Edits to a minibinder against a Thalassolituus thioesterase-like protein

The target is a fluoroacetyl-CoA-specific thioesterase-like domain-containing protein from Thalassolituus.

Target sequence: MHIGQSYVFNYRVTESDTCALTATDQVKVLSTPQIVALMEHSARELLQPALVDGEALIVQTSILSVISPVSLGAELIIEASFQGVLHGLYETDISISDLAGVVARAQLVLSPGNTKDYYQAALKRQRGISAV

Starting binder: SGLRYEVRIRRRDELIRFSLEADPDLDPPTARVAAVTDANTGEPIEATVIAEVEKLEPNGDADFVLFVTWPDGTTAKVHDHAEPQ

Structure prediction before any mutation:
């Protein structure tokens, strides 16, 4: 992969992507969890060609800035850009924008790994807790 | 002839418009890149673009995949669901 290689997709905000701001507030805006989900999707699509069979990407670090609220029905542009490999980790810069400008940014650092090994590590941790 | 579509992306603070045509009467449906322009100025933008139709719905909505190569050699893959103009 080359630095600056990108993946871009467009997304229209649906009601399931939103949250109320308070228990009594009926204003629906794009939720932060869904922002992260869109960004992770873009990073996985970007990096998929660099993976070999049996590999998946695990997000190790996420640094998110939410810059502007986004309403139900907004048309968004999500771009992930490859920034290189450092110590075996894939570094990506991700932006979400509309026609007026950037509404969110993130840096995601992803580890390539075998999904079975990742799951076994979780089970090993669980067995250690149960023995205490 | 075919239906017309617009796909927009942002690159380095530029809003870029890909003007596309797809012929719903072909099997499989095909896409053509009619223009690549700055969406704010209308000026042509130099890029090599290969467009594919992943899905064409009965209402004319289409899923496109664009493979873009910029003059500096960097690449982008673009995926968009577009409504006909």
């Amino acid at each position: 992969m080359h630095i600056g290689q990108s993946y871009v997709f467009n997304y229209r905000v649906t009601e399931s992507d939103t949250c109320a701001l308070t228990a009594t507030d009926q204003v629906k805006v794009l939720s932060t969890p869904q922002i992260v989900a869109l960004m992770e999707h873009s990073a996985r699509e970007l990096l998929q060609p660099a993976l070999v069979d049996g590999e998946a990407l695990i997000v190790q670090t996420s640094i998110l800035s939410v810059i502007s609220p986004v309403s139900l029905g907004a048309e968004l542009i999500i771009e992930a850009s490859f920034q290189g490999v450092l110590h075996g980790l894939y570094e990506t810069d991700i932006s979400i924008s509309d026609l007026a400008g950037v509404v969110a940014r993130a840096q995601l650092v992803l580890s390539p790994g075998n999904t079975k090994d990742y799951y076994q590590a979780a089970l090993k941790r669980q067995r250690g807790i149960s023995a205490v | 002839s075919g239906l017309r579509y617009e796909v927009r992306i942002r690159r380095r603070d530029e809003l870029i418009r890909f003007s596309l045509e797809a012929d719903p009467d072909l099997d499989p449906p095909t896409a053509r890149v009619a223009a690549v322009t700055d969406a704010n100025t209308g000026e042509p933008i130099e890029a090599t673009v290969i467009a594919e139709v992943e899905k064409l719905e009965p209402n004319g909505d289409a899923d496109f995949v664009l493979f873009v190569t910029w003059p500096d050699g960097t690449t982008a893959k673009v995926h968009d669901h577009a409504e006909p103009q």

Every structure and effect on binding described here comes from computation, not experiment.

1. Binder I9, in strand 1, rests against target V8. What is I9→K predicted to do to affinity, compared with the incumbent (the best design so far, here the starting binder)?

Result: Lower it sharply. The mutant has no reliable modelled placement on the target. A charged lysine probably suits this hydrophobic contact poorly.

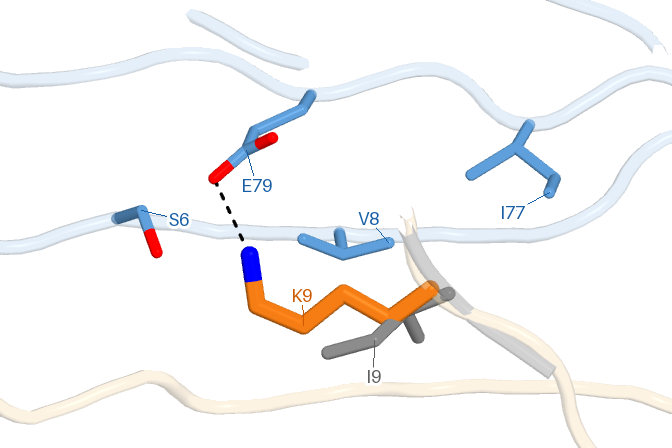
I9→K near target S6, V8, I77 and E79, with the old side chain gray, the new one orange and target residues blue. Throughout, dashed lines are the polar contacts of just the one model drawn; the text counts only contacts that most of the models share.

2. Binder A35, in strand 3, makes no lasting target contact. Is A35→S predicted to be affinity-enhancing, affinity-reducing or affinity-neutral?

Result: About neutral, so the incumbent stays. Serine makes no lasting contact either, and its hydroxyl presumably has nothing to offer the interface.

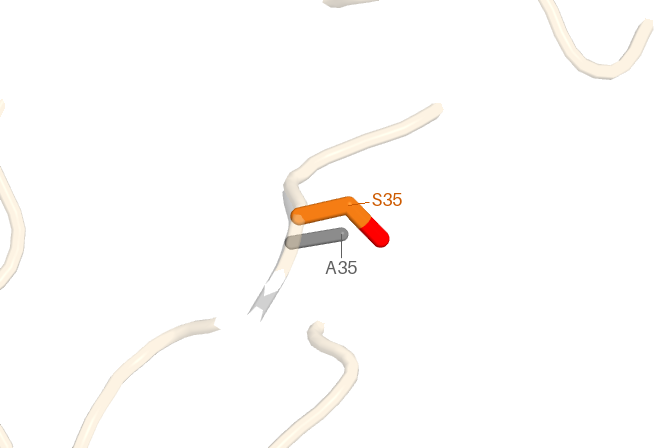
A35→S, with no target residue near enough to draw.

3. Binder D80, in strand 6, touches and hydrogen-bonds to target N10. Going by predicted binding, would I regret ordering D80→L?

Result: Probably; it gets much worse. No dependable binding arrangement emerges. Leucine may give up the polar contact without supplying useful packing in return.

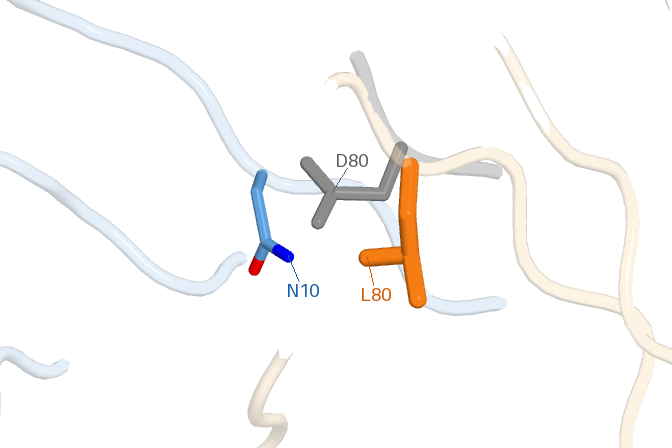
D80→L, overlaid on the incumbent's pose, beside target N10.

4. Binder V7, in strand 1, only grazes target N10. What does V7→Y do to predicted affinity?

Result: Lowers it greatly. The mutant cannot be placed with confidence. So slight a contact explains little, though the ring may crowd the interface or the binder's own fold.

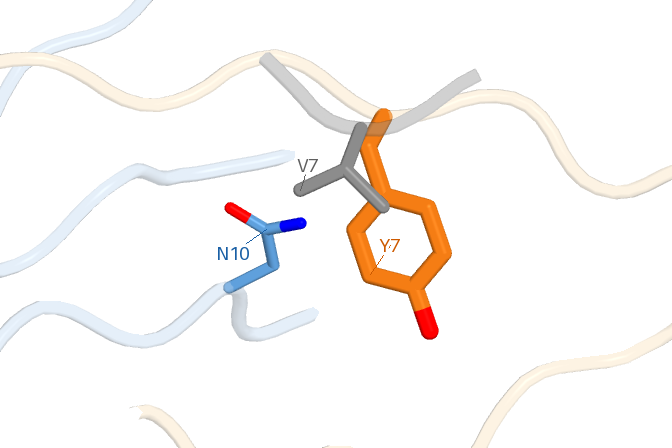
V7→Y near target N10.

5. Binder A76, in strand 6, brushes target S6. Does A76→Y count as enhancing, reducing or neutral for predicted affinity?

Result: Affinity-reducing. Tyrosine lies against target S6, V8 and E79 and hydrogen-bonds to E79, yet the incumbent stays ahead. The added contacts do not explain the loss; accommodating the ring may strain the pairing of binder and target strands.

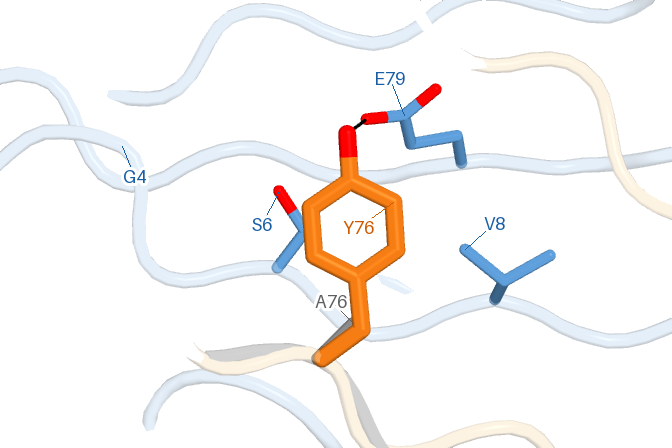
A76→Y among target G4, S6, V8 and E79.

6. Binder R10, in strand 1, hydrogen-bonds to target S97 and the backbone of D98 and L99. Is R10→F an order I would regret?

Result: Probably; predicted binding falls steeply. Phenylalanine meets target I77, but the hydrogen bonds vanish, and binder R8 loses its contact with target L99. This strand end and loop seem to need arginine's long reach and hydrogen-bond donors.

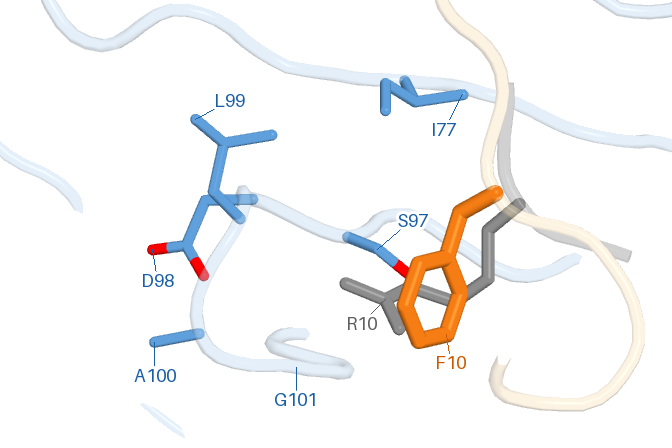
R10→F with target I77, S97, D98, L99, A100 and G101.

7. Binder A76 has only its light contact with target S6. How does A76→G change predicted affinity?

Result: It lowers it markedly. Glycine still skims S6 and binder R10 gains contact with target I77, but binder H79 loses its backbone hydrogen bond to target N10. Glycine's flexibility probably loosens the strand pairing.

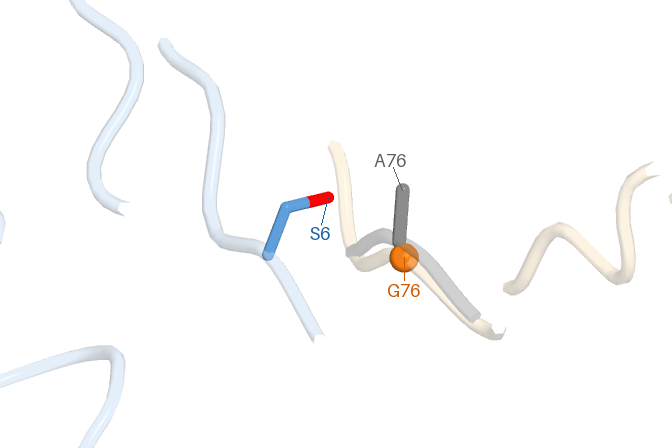
A76→G beside target S6.

8. Binder T75, in strand 6, shares a backbone hydrogen bond with target S6. Which category is predicted for T75→Y: enhancing, reducing or neutral?

Result: Strongly affinity-reducing. The backbone bond survives and tyrosine adds contact with target Q5, so the contacts leave the drop unexplained. Threonine's branched shape may support the strand better.

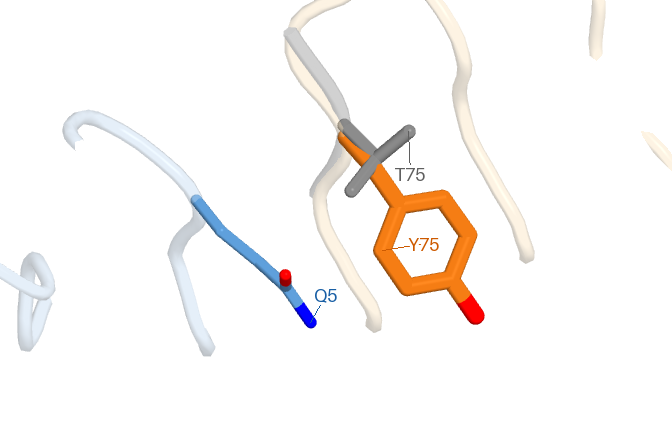
T75→Y beside target Q5.

9. Binder I9 sits against target V8. Would I regret ordering I9→W?

Result: Probably; binding is predicted to be far weaker. The mutant finds no convincing position on the target. Tryptophan is hydrophobic, but likely too bulky for this space.

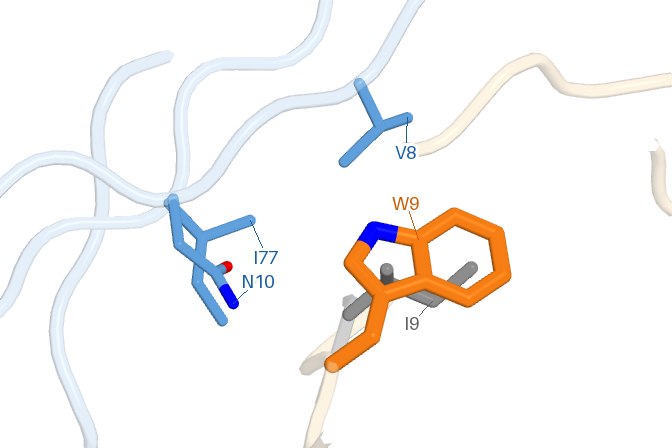
I9→W with target V8, N10 and I77.

10. At the same contact between binder I9 and target V8, what is I9→N expected to do to affinity?

Result: Lower it substantially. Again the modelled placement is unreliable. Asparagine is close to isoleucine in size, which suggests that the position also needs a nonpolar, strand-favoring side chain.

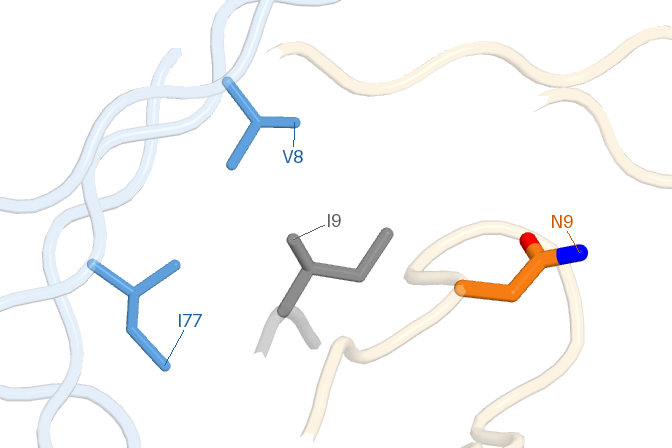
I9→N, overlaid on the incumbent's pose, near target V8 and I77.

11. Binder A76 just reaches target S6. Should A76→L be classed as enhancing, reducing or neutral for predicted affinity?

Result: Heavily affinity-reducing, with no trustworthy bound arrangement. Alanine beats glycine, leucine and tyrosine, perhaps because it steadies the strand without crowding it. Size alone is not the explanation, since the larger tyrosine costs less than leucine.

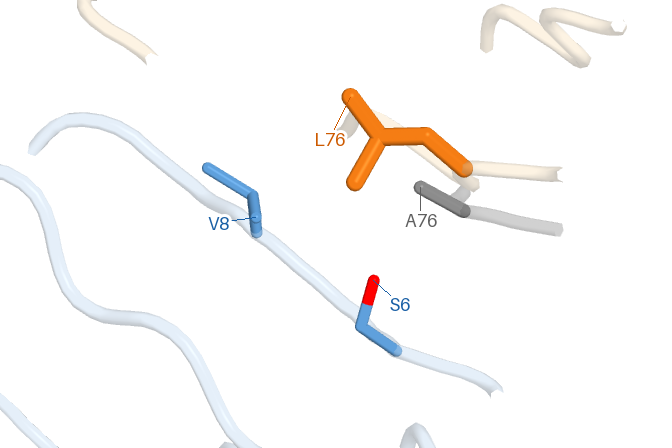
A76→L near target S6 and V8.

12. Binder K77, in strand 6, lies along target Y7 and makes backbone hydrogen bonds with S6 and V8. Is K77→F a purchase I would regret?

Result: Probably; predicted binding is much poorer. The mutant has no well-defined place on the target. Flexible lysine may fit alongside Y7 in a way that a rigid ring cannot.

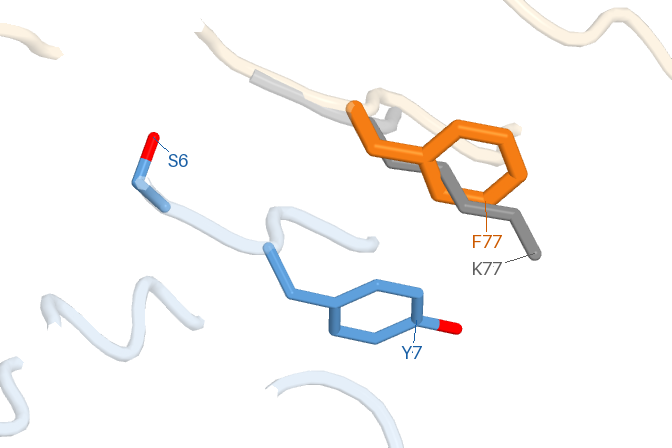
K77→F beside target S6 and Y7.

13. Binder H79, in strand 6, contacts target Y7 and makes backbone hydrogen bonds with V8 and N10. What does H79→D do to predicted affinity?

Result: Raises it, and this mutant becomes the incumbent. Aspartate keeps those contacts and adds a hydrogen bond to Y7. A carboxylate is a good acceptor for a tyrosine hydroxyl, which plausibly accounts for the gain.

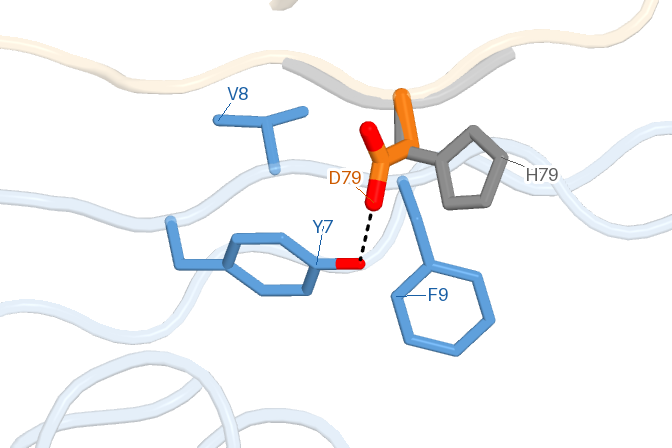
H79→D with target Y7, V8 and F9.

14. In the incumbent, binder R8, in strand 1, has a hydrogen bond involving the backbone with target N10. Is R8→Y predicted to be enhancing, reducing or neutral?

Result: Affinity-enhancing, so Y8 joins D79 in the incumbent. Tyrosine gives up that bond and settles against target L99. Binder R10 also gains contact with target G101, and binder H81 a backbone hydrogen bond to N10. The ring probably covers the leucine well, though these neighboring adjustments may contribute.

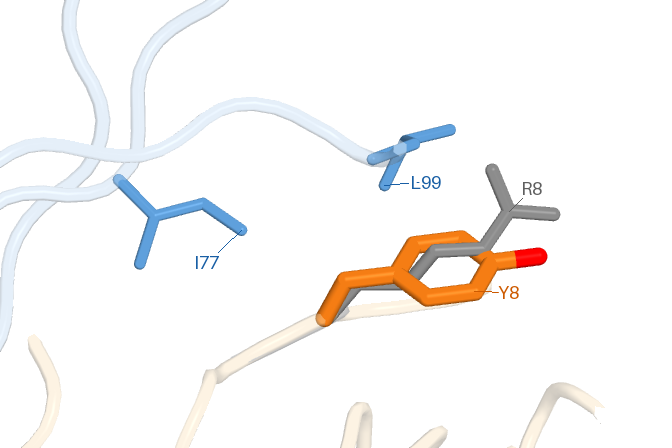
R8→Y near target I77 and L99.

15. Binder I9 still leans on target V8. Would ordering I9→V be cause for regret?

Result: Not really; predicted binding is about unchanged, and the incumbent keeps I9. Valine preserves the V8 contact. Unlike lysine, tryptophan and asparagine, it shares isoleucine's compact, branched, nonpolar character, which is probably what matters.

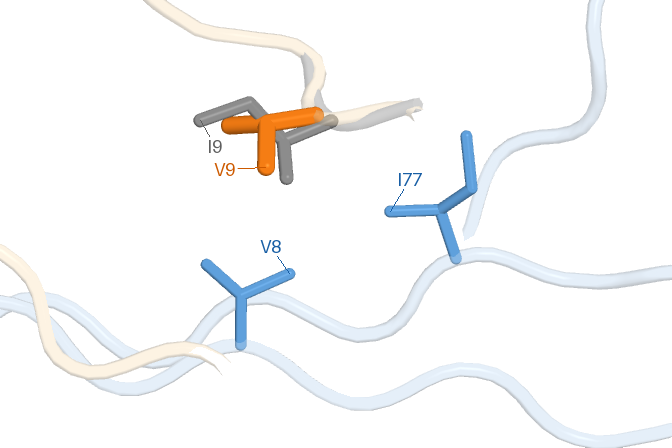
I9→V near target V8 and I77.

16. Binder D80 retains its contact and hydrogen bond with target N10. What effect is D80→W predicted to have on affinity?

Result: It raises it, and W80 enters the incumbent. Tryptophan loses the hydrogen bond but spans target N10 and I77, so that bond appears dispensable. The broad ring may provide packing that leucine could not, although leucine was tested before D79 and Y8 were present.

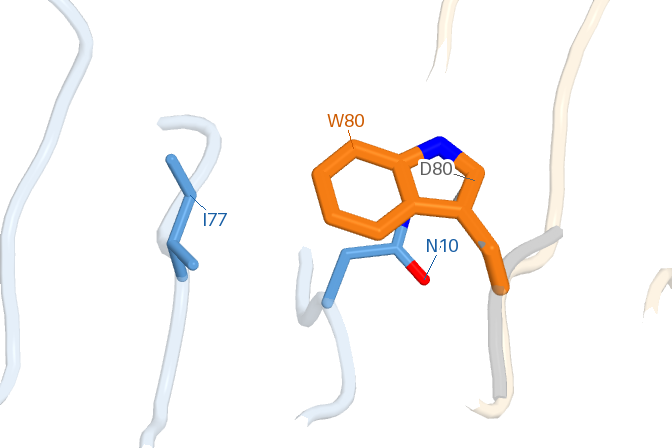
D80→W with target N10 and I77.

17. Binder T74, in strand 6, touches target G4. Where does the prediction put T74→I: enhancing, reducing or neutral?

Result: Roughly affinity-neutral, so T74 stays. Isoleucine makes the same G4 contact, suggesting that either branched side chain serves and the hydroxyl matters little.

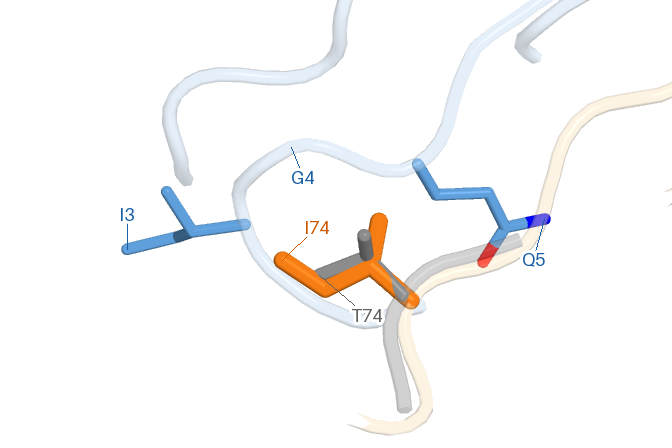
T74→I near target I3, G4 and Q5.

The best design carries R8→Y/H79→D/D80→W. It is predicted to bind far better than the starting binder, and its interface is modelled with confidence.

Final binder: SGLRYEVYIRRRDELIRFSLEADPDLDPPTARVAAVTDANTGEPIEATVIAEVEKLEPNGDADFVLFVTWPDGTTAKVDWHAEPQ

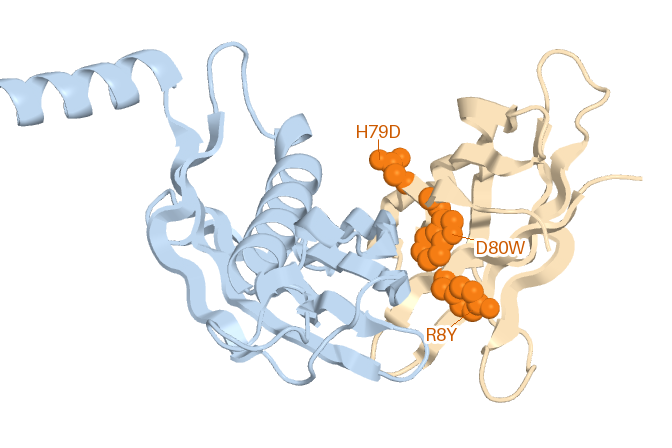
The final complex, with the target pale blue, the binder pale orange and the changed side chains as orange spheres.

The predictions favor a binder that pairs a strand with the target's S6 to N10 stretch, here through the backbone of binder T75, K77, D79 and H81. Along that strand they favor threonine at 75, alanine at 76, lysine at 77 and a hydrogen-bond acceptor at 79 for target Y7. Aspartate serves there despite lying near the like-charged target E45. A broad aromatic at 80 covers target N10 and I77, while 74 accepts threonine or isoleucine. Binder V78 also contacts target V8, and binder E83 forms a salt bridge with target R12, though neither position was varied.

In binder strand 1, the predictions favor tyrosine at 8 against target L99, which binder L15 also touches. They call for isoleucine or valine at 9 against target V8, and arginine at 10 to hydrogen-bond with target S97, D98 and L99.

They disfavor charged, polar or very bulky residues at binder position 9, glycine or the larger replacements tried at 76, leucine at 80, and the aromatics tried at 7, 10, 75 and 77. Added contacts alone do not ensure better predicted binding: the favored edits improve the fit to a particular target side chain while leaving the strand pairing intact.